The target is the bacterial large ribosomal subunit protein uL24: MKKIKIKKDDQVLVIAGKDKGKKGNVIRVITSKNQAVVEGVNISTRHIKARPGVSQTGIVKGESPIHISNLLLVDPETGKSGRAYKKKLEDGSKVRMVKSGRR

The starting binder is a nanobody (VHH), numbered sequentially like the target: QVQLVESGGGLVQAGGSLRLSCAASGFSVELYNMYWYRQAPGKEREWVAAILVFFGDTEYADSVKGRFTISRDNAKNTVYLQMNSLKPEDTAVYYCYVYDDGKYWGQGTQVTVSA

Predicted starting complex, target first:
Amino acid sequence: MKKIKIKKDDQVLVIAGKDKGKKGNVIRVITSKNQAVVEGVNISTRHIKARPGVSQTGIVKGESPIHISNLLLVDPETGKSGRAYKKKLEDGSKVRMVKSGRR
Amino acid sequence: QVQLVESGGGLVQAGGSLRLSCAASGFSVELYNMYWYRQAPGKEREWVAAILVFFGDTEYADSVKGRFTISRDNAKNTVYLQMNSLKPEDTAVYYCYVYDDGKYWGQGTQVTVSA
Repeated sequence: MKKIKIKKDDQVLVIAGKDKGKKGNVIRVITSKNQAVVEGVNISTRHIKARPGVSQTGIVKGESPIHISNLLLVDPETGKSGRAYKKKLEDGSKVRMVKSGRR
Repeated sequence: QVQLVESGGGLVQAGGSLRLSCAASGFSVELYNMYWYRQAPGKEREWVAAILVFFGDTEYADSVKGRFTISRDNAKNTVYLQMNSLKPEDTAVYYCYVYDDGKYWGQGTQVTVSA
């Protein structure tokens, strides 16, 4: 199995859970936990308590991190989702491609 | 109910600066992730910057990191985008965006950067 990283700015498709079928941009990758924050995905509510030095308090709503196993890369050219792979060009450089997948 | 109104765009020379404003109504900007997007003619809309409330910090697209700063003024319920070291490729309509049980966009403000 080749290790293909989801990167910030990628468009991804959610393939499992309550948000299955949603697409969104990756805003942040948390590599230590294999998670990503994806715009519009895994919306939850948190209570952030006031304490010294904290500027954000109260009940907030936002995108919780989601494990990257729930995500497929979406090809920006075709809009199709699938597994990413690297293709070596004739000049020796590599580009990240998406294999043809379902929808 | 939810409304976003961008302002502050204009014509600026390369290397210059602009500050965009996004006045919000119908919700409190301090309680939600807030985003800036942009769209150049003939291109798809692209993400630029975000305030991430769960983390208490910000994030930027690689193309603008180090040059642009997103911030907010909770008392004015307004989000800002400070754009420094502007380049002609930053020319676009800039949109403020929030997700709250649906996607809400402002009408946009034009930024034009001349060489």

All structures and binding effects here are computed from predicted complexes and their interfaces, not measured.

The first variant, p.Phe55Trp/p.Glu59Asn, is predicted to bind far worse than the starting sequence. In CDR2, Phe55 originally rests against the target's Ile30, Val37 and Pro65, while Glu59 forms salt bridges with the target's Lys8 and Arg28. The variant yields no reliable complex. Either the bulkier ring or the lost charge could be responsible.

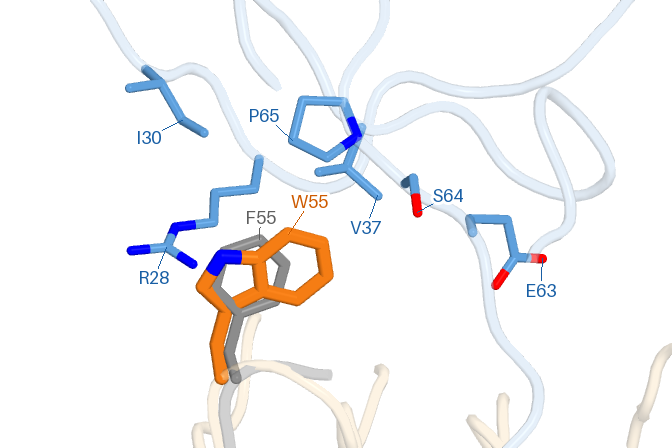
Close-up of p.Phe55Trp near target Ile30, Val37 and Pro65, with the old side chain gray, the new one orange and target residues blue. Dashes in these pictures mark polar contacts in a single prediction; the text goes by what most predictions agree on, which may be fewer bonds.

With p.Phe54Leu in CDR2, predicted binding is about the same. Phenylalanine lies across the target's Ser44, Arg46 and the stretch from Val60 to Ser64, whereas leucine reaches only Arg46, Gly62 and Ser64. A smaller hydrophobic side chain apparently suffices, but the parent sequence keeps Phe54.

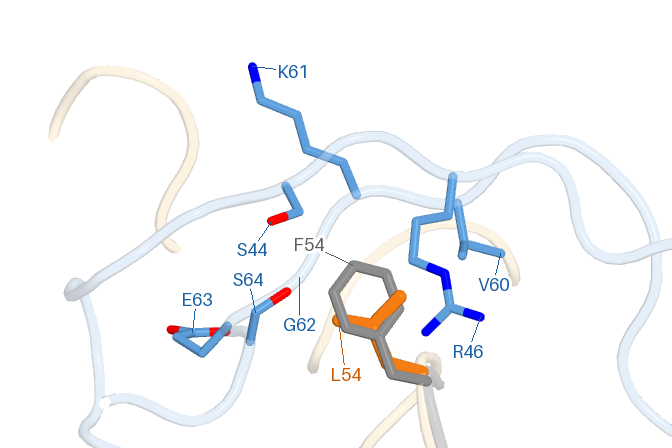
The p.Phe54Leu substitution beside target Arg46 and Val60 through Ser64.

The CDR3 substitution p.Lys103Phe is predicted to bind worse and is dropped. Both side chains only graze the target's Glu39, and binder Tyr37 gains a hydrogen bond to target Asn25. These contacts do not explain the decline, though removing a positive charge near a glutamate may contribute.

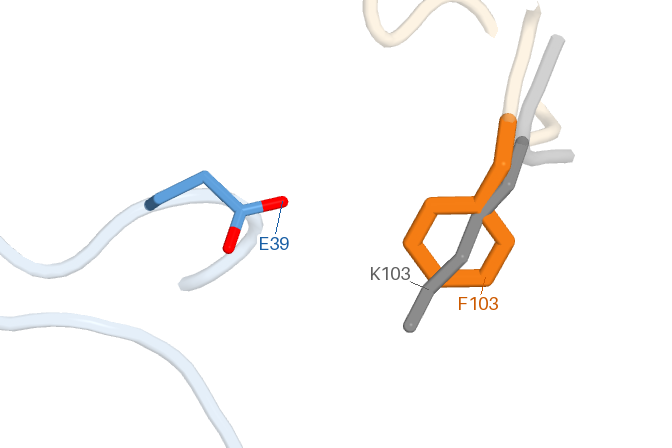
Position 103 with p.Lys103Phe, shown with target Glu39.

Variant p.Tyr35Thr/p.Thr58Ser is also predicted to bind worse. In CDR1, Tyr35 sits against the target's Ile27 and Glu39 and hydrogen-bonds to Glu63, but the short threonine makes no lasting contact. Ser58 in CDR2 keeps the backbone hydrogen bond to target Arg28. Position 35 is the likelier cause, although the pair cannot be separated, and neither is kept.

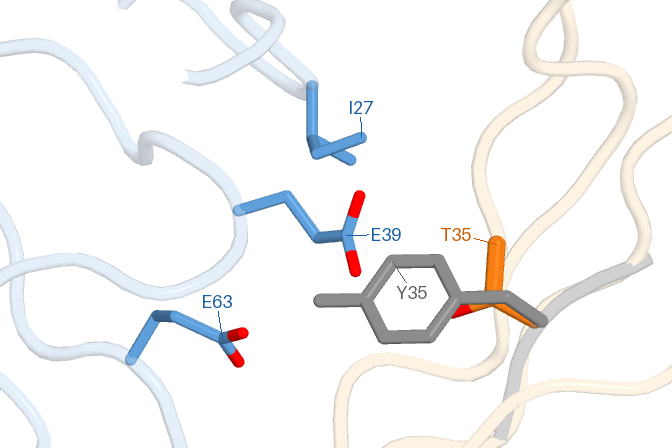
The p.Tyr35Thr substitution with target Ile27, Glu39 and Glu63.

Next, p.Tyr35Lys is predicted to bind better and becomes the parent sequence. Lysine gives up tyrosine's packing but replaces the hydrogen bond to target Glu63 with a salt bridge. Elsewhere, binder Leu52 gains contact with target Arg28, and binder Tyr97 loses its packing against Glu39. A long, positive side chain probably suits this acidic spot.

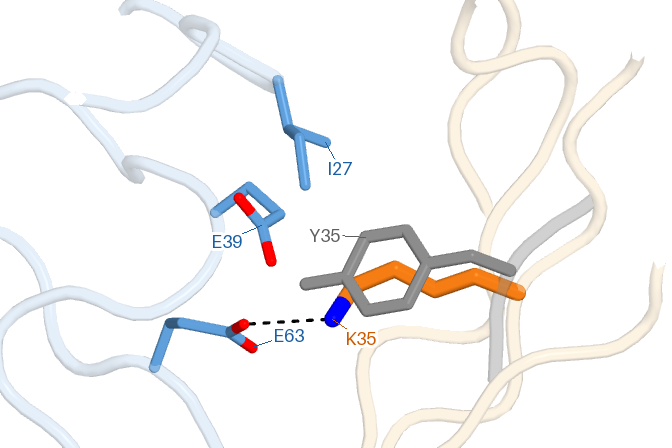
Target Ile27, Glu39 and Glu63 around p.Tyr35Lys.

For p.Asn33Gln in CDR1, the prediction is much worse binding, so Asn33 stays. Glutamine retains the hydrogen bond to target Glu63 and adds contact with Gly62, leaving the loss unexplained by the contacts. The extra methylene may be hard to accommodate against this strand.

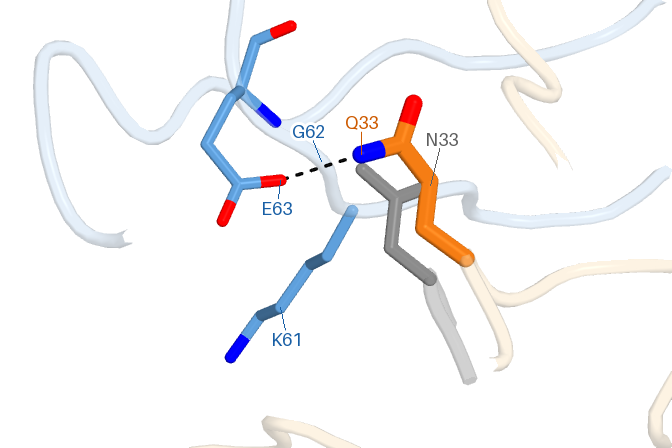
The p.Asn33Gln substitution next to target Lys61, Gly62 and Glu63.

Predicted binding is essentially unchanged by p.Lys103Arg. Arginine turns lysine's glancing contact with target Glu39 into a salt bridge, and binder Tyr97 settles against Glu39 again. The ion pair may be too exposed to add much, and the parent sequence stands.

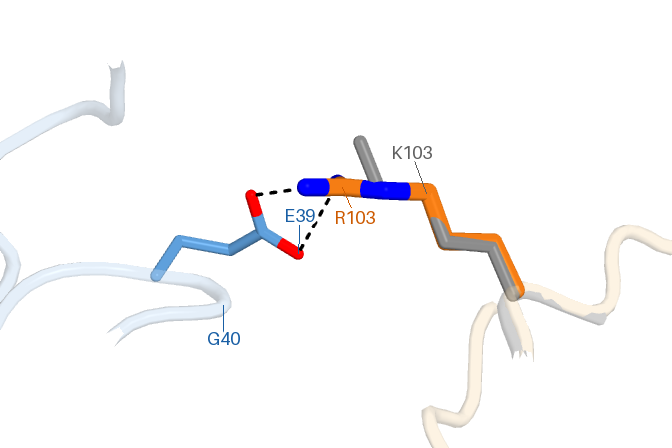
Target Glu39 and Gly40 alongside p.Lys103Arg.

The CDR2 pair p.Val53Tyr/p.Phe55Leu is predicted to bind far worse and is discarded. In the parent sequence, Val53 touches the target's Gln56 and Val60, and Phe55 covers Ile30, Val37 and Pro65. No dependable binding arrangement emerges for the variant. Crowding by tyrosine and poorer coverage by leucine are both plausible.

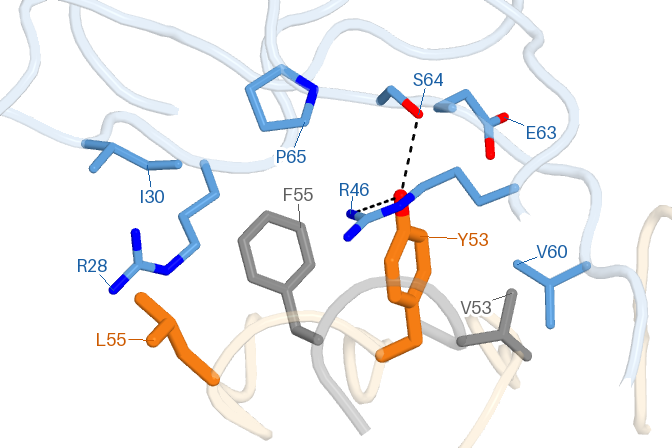
The p.Val53Tyr/p.Phe55Leu pair with target residues including Ile30, Val60 and Pro65.

Variant p.Lys35Phe is predicted to bind worse, so Lys35 remains. The ring restores packing against the target's Ile27 and Glu39 but cannot form the salt bridge to Glu63. Taken together, the threonine, phenylalanine, tyrosine and lysine results suggest that engaging Glu63 matters more here than aromatic bulk.

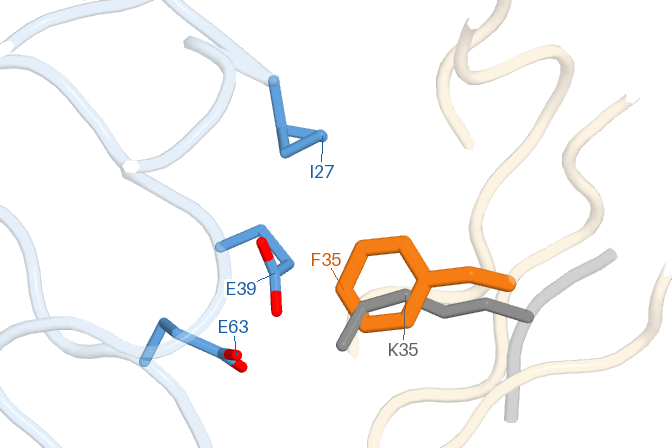
The p.Lys35Phe substitution among target Ile27, Glu39 and Glu63.

With p.Leu31Tyr in CDR1, the nanobody is predicted to bind better, and the substitution is carried forward. Leu31 contributes a backbone-to-backbone hydrogen bond with target Lys61. Tyrosine preserves it and also leans on Val60, so the gain probably comes from covering hydrophobic surface beside an existing anchor.

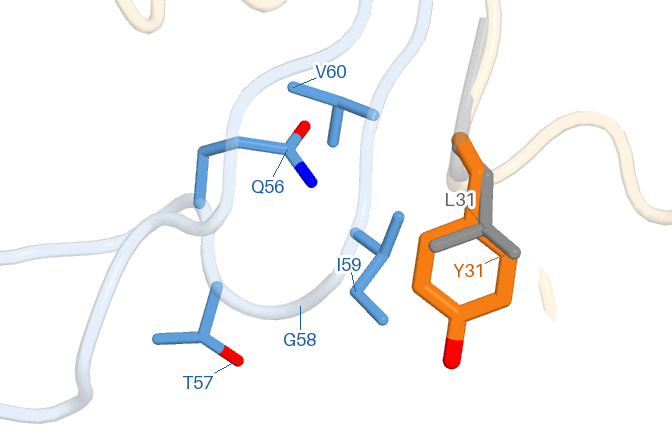
The p.Leu31Tyr substitution along target Gln56 through Val60.

On this new parent sequence, p.Lys103Arg again leaves predicted binding about level and is not adopted. A salt bridge to target Glu39 once more replaces a marginal contact, and seems insufficient by itself.

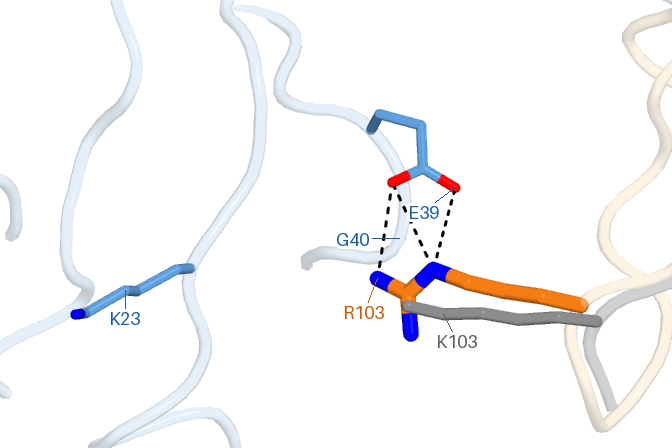
The p.Lys103Arg substitution with target Lys23, Glu39 and Gly40.

The substitution p.Glu59Met is predicted to bind far worse and is rejected. Glu59 lies against the target's Lys8 and Ile27 and pairs with the positive charges of Lys8 and Arg28. With neutral methionine, no credible complex is obtained. This points to a need for the carboxylate, and fits the earlier variant containing Asn59.

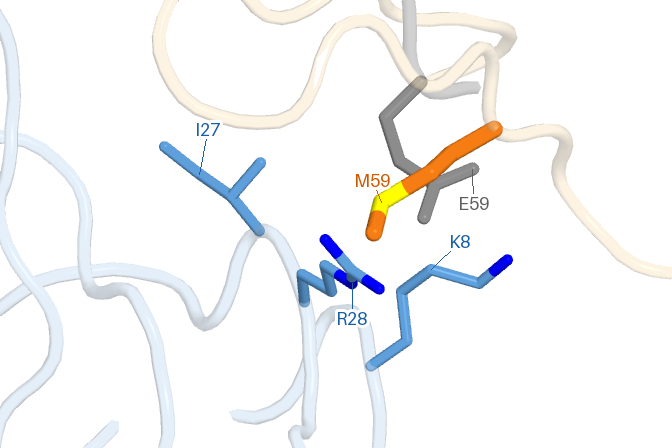
Target Lys8, Ile27 and Arg28 around p.Glu59Met.

Much worse binding is likewise predicted for p.Phe54Pro, which is set aside. Phe54 spans the target's Arg46 and Val60 through Ser64, whereas the proline variant cannot be placed with confidence. Since leucine is tolerated, proline's short reach or its restriction of the CDR2 backbone is a likelier cause than lost aromaticity.

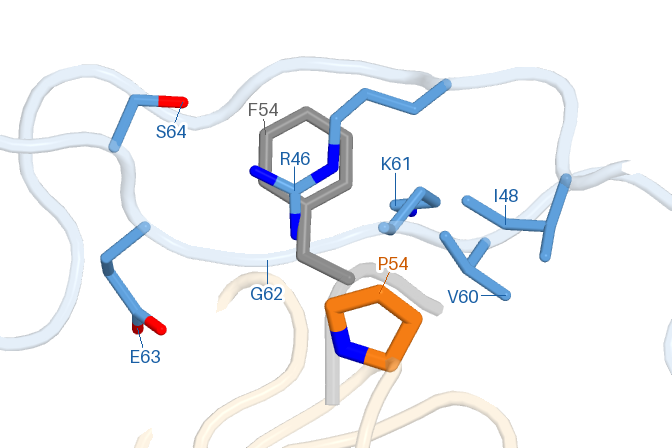
The p.Phe54Pro substitution near target Arg46, Ile48 and Val60 through Ser64.

Variant p.Thr58Gln is predicted to bind about as well as the parent sequence, which keeps threonine. Both residues hydrogen-bond to target Arg28 through the backbone, so the side chain probably matters little.

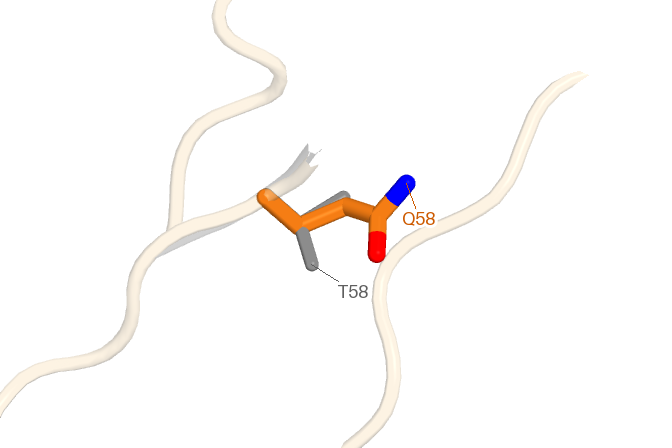
Close-up of p.Thr58Gln, with no target residue near enough to be drawn.

Together, p.Phe54Tyr/p.Phe55Ile are predicted to bind far worse and are not retained. The parent's neighboring rings cover the target's Val60 to Ser64 stretch and the patch around Ile30 and Val37, but the variant has no trustworthy placement. The added hydroxyl or the branched isoleucine could be at fault. Every variant replacing Phe55 fares this badly, though each also carries another substitution.

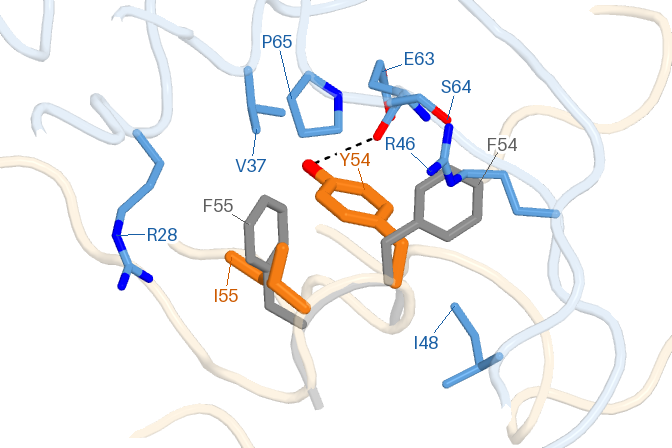
The p.Phe54Tyr/p.Phe55Ile pair with target residues including Val37, Arg46 and Pro65.

In CDR3, p.Tyr99Val/p.Lys103Arg is predicted to bind better and becomes the parent sequence. Valine keeps tyrosine's contact with target Ile43, and arginine forms its salt bridge to Glu39. Framework Trp47 gains a hydrogen bond to target Asp9 and contact with Asn25, while binder Phe55 moves off Pro65. Because Arg103 alone makes little difference, Val99 probably contributes, on its own or jointly with the arginine, perhaps by letting the nanobody settle differently.

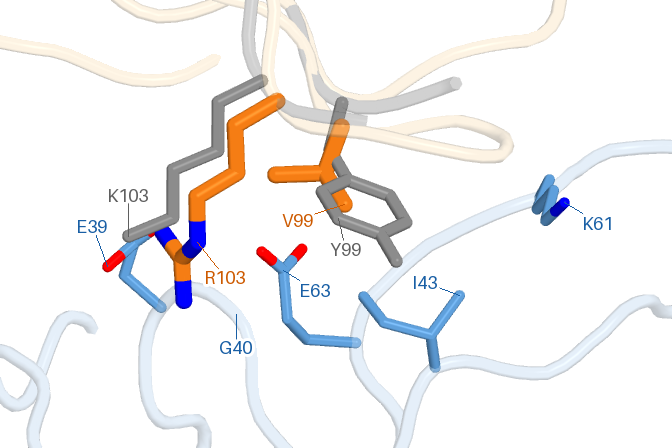
The p.Tyr99Val/p.Lys103Arg pair near target Glu39, Ile43 and Lys61.

The best design overall carries p.Leu31Tyr/p.Tyr35Lys/p.Tyr99Val/p.Lys103Arg. It has a confidently modelled interface and is predicted to bind far better than the starting nanobody.

Its sequence is: QVQLVESGGGLVQAGGSLRLSCAASGFSVEYYNMKWYRQAPGKEREWVAAILVFFGDTEYADSVKGRFTISRDNAKNTVYLQMNSLKPEDTAVYYCYVVDDGRYWGQGTQVTVSA

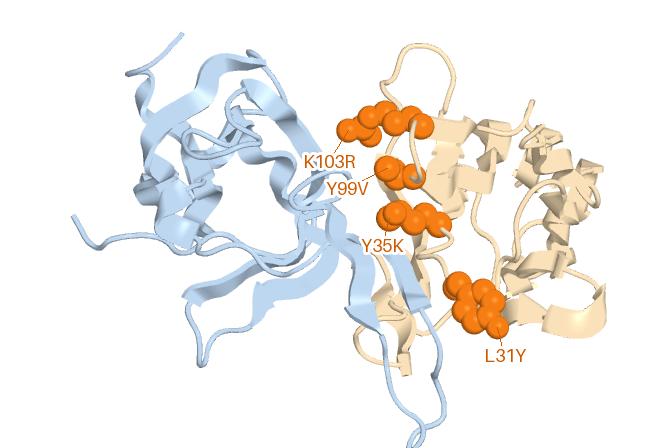
The whole final complex, with the target pale blue, the binder pale orange and the side chains that differ from the start as orange spheres.

Against this target, the predictions favor charges matched to each part of the surface. The target's Glu63 is best met by lysine at binder position 35 and a short amide, asparagine, at 33. Around the target's basic Lys8 and Arg28, the binder offers Glu59, supported by Asp57 and Asp62, whose individual roles are untested. Arg103 pairs with target Glu39 but brings no clear predicted gain alone.

The predictions also favor well-fitted hydrophobic contacts: binder Tyr31 over target Ile59 and Val60, phenylalanine or leucine at 54 near target Arg46 and Gly62, Phe55 on target Ile30 and Val37, and compact Val99 on target Ile43, at least alongside Arg103. They argue against neutralizing Glu59, lengthening Asn33, placing proline at 54, or putting phenylalanine at 35 or 103. Shortening residue 35 and replacing Phe55 also look risky, although that evidence comes only from paired substitutions.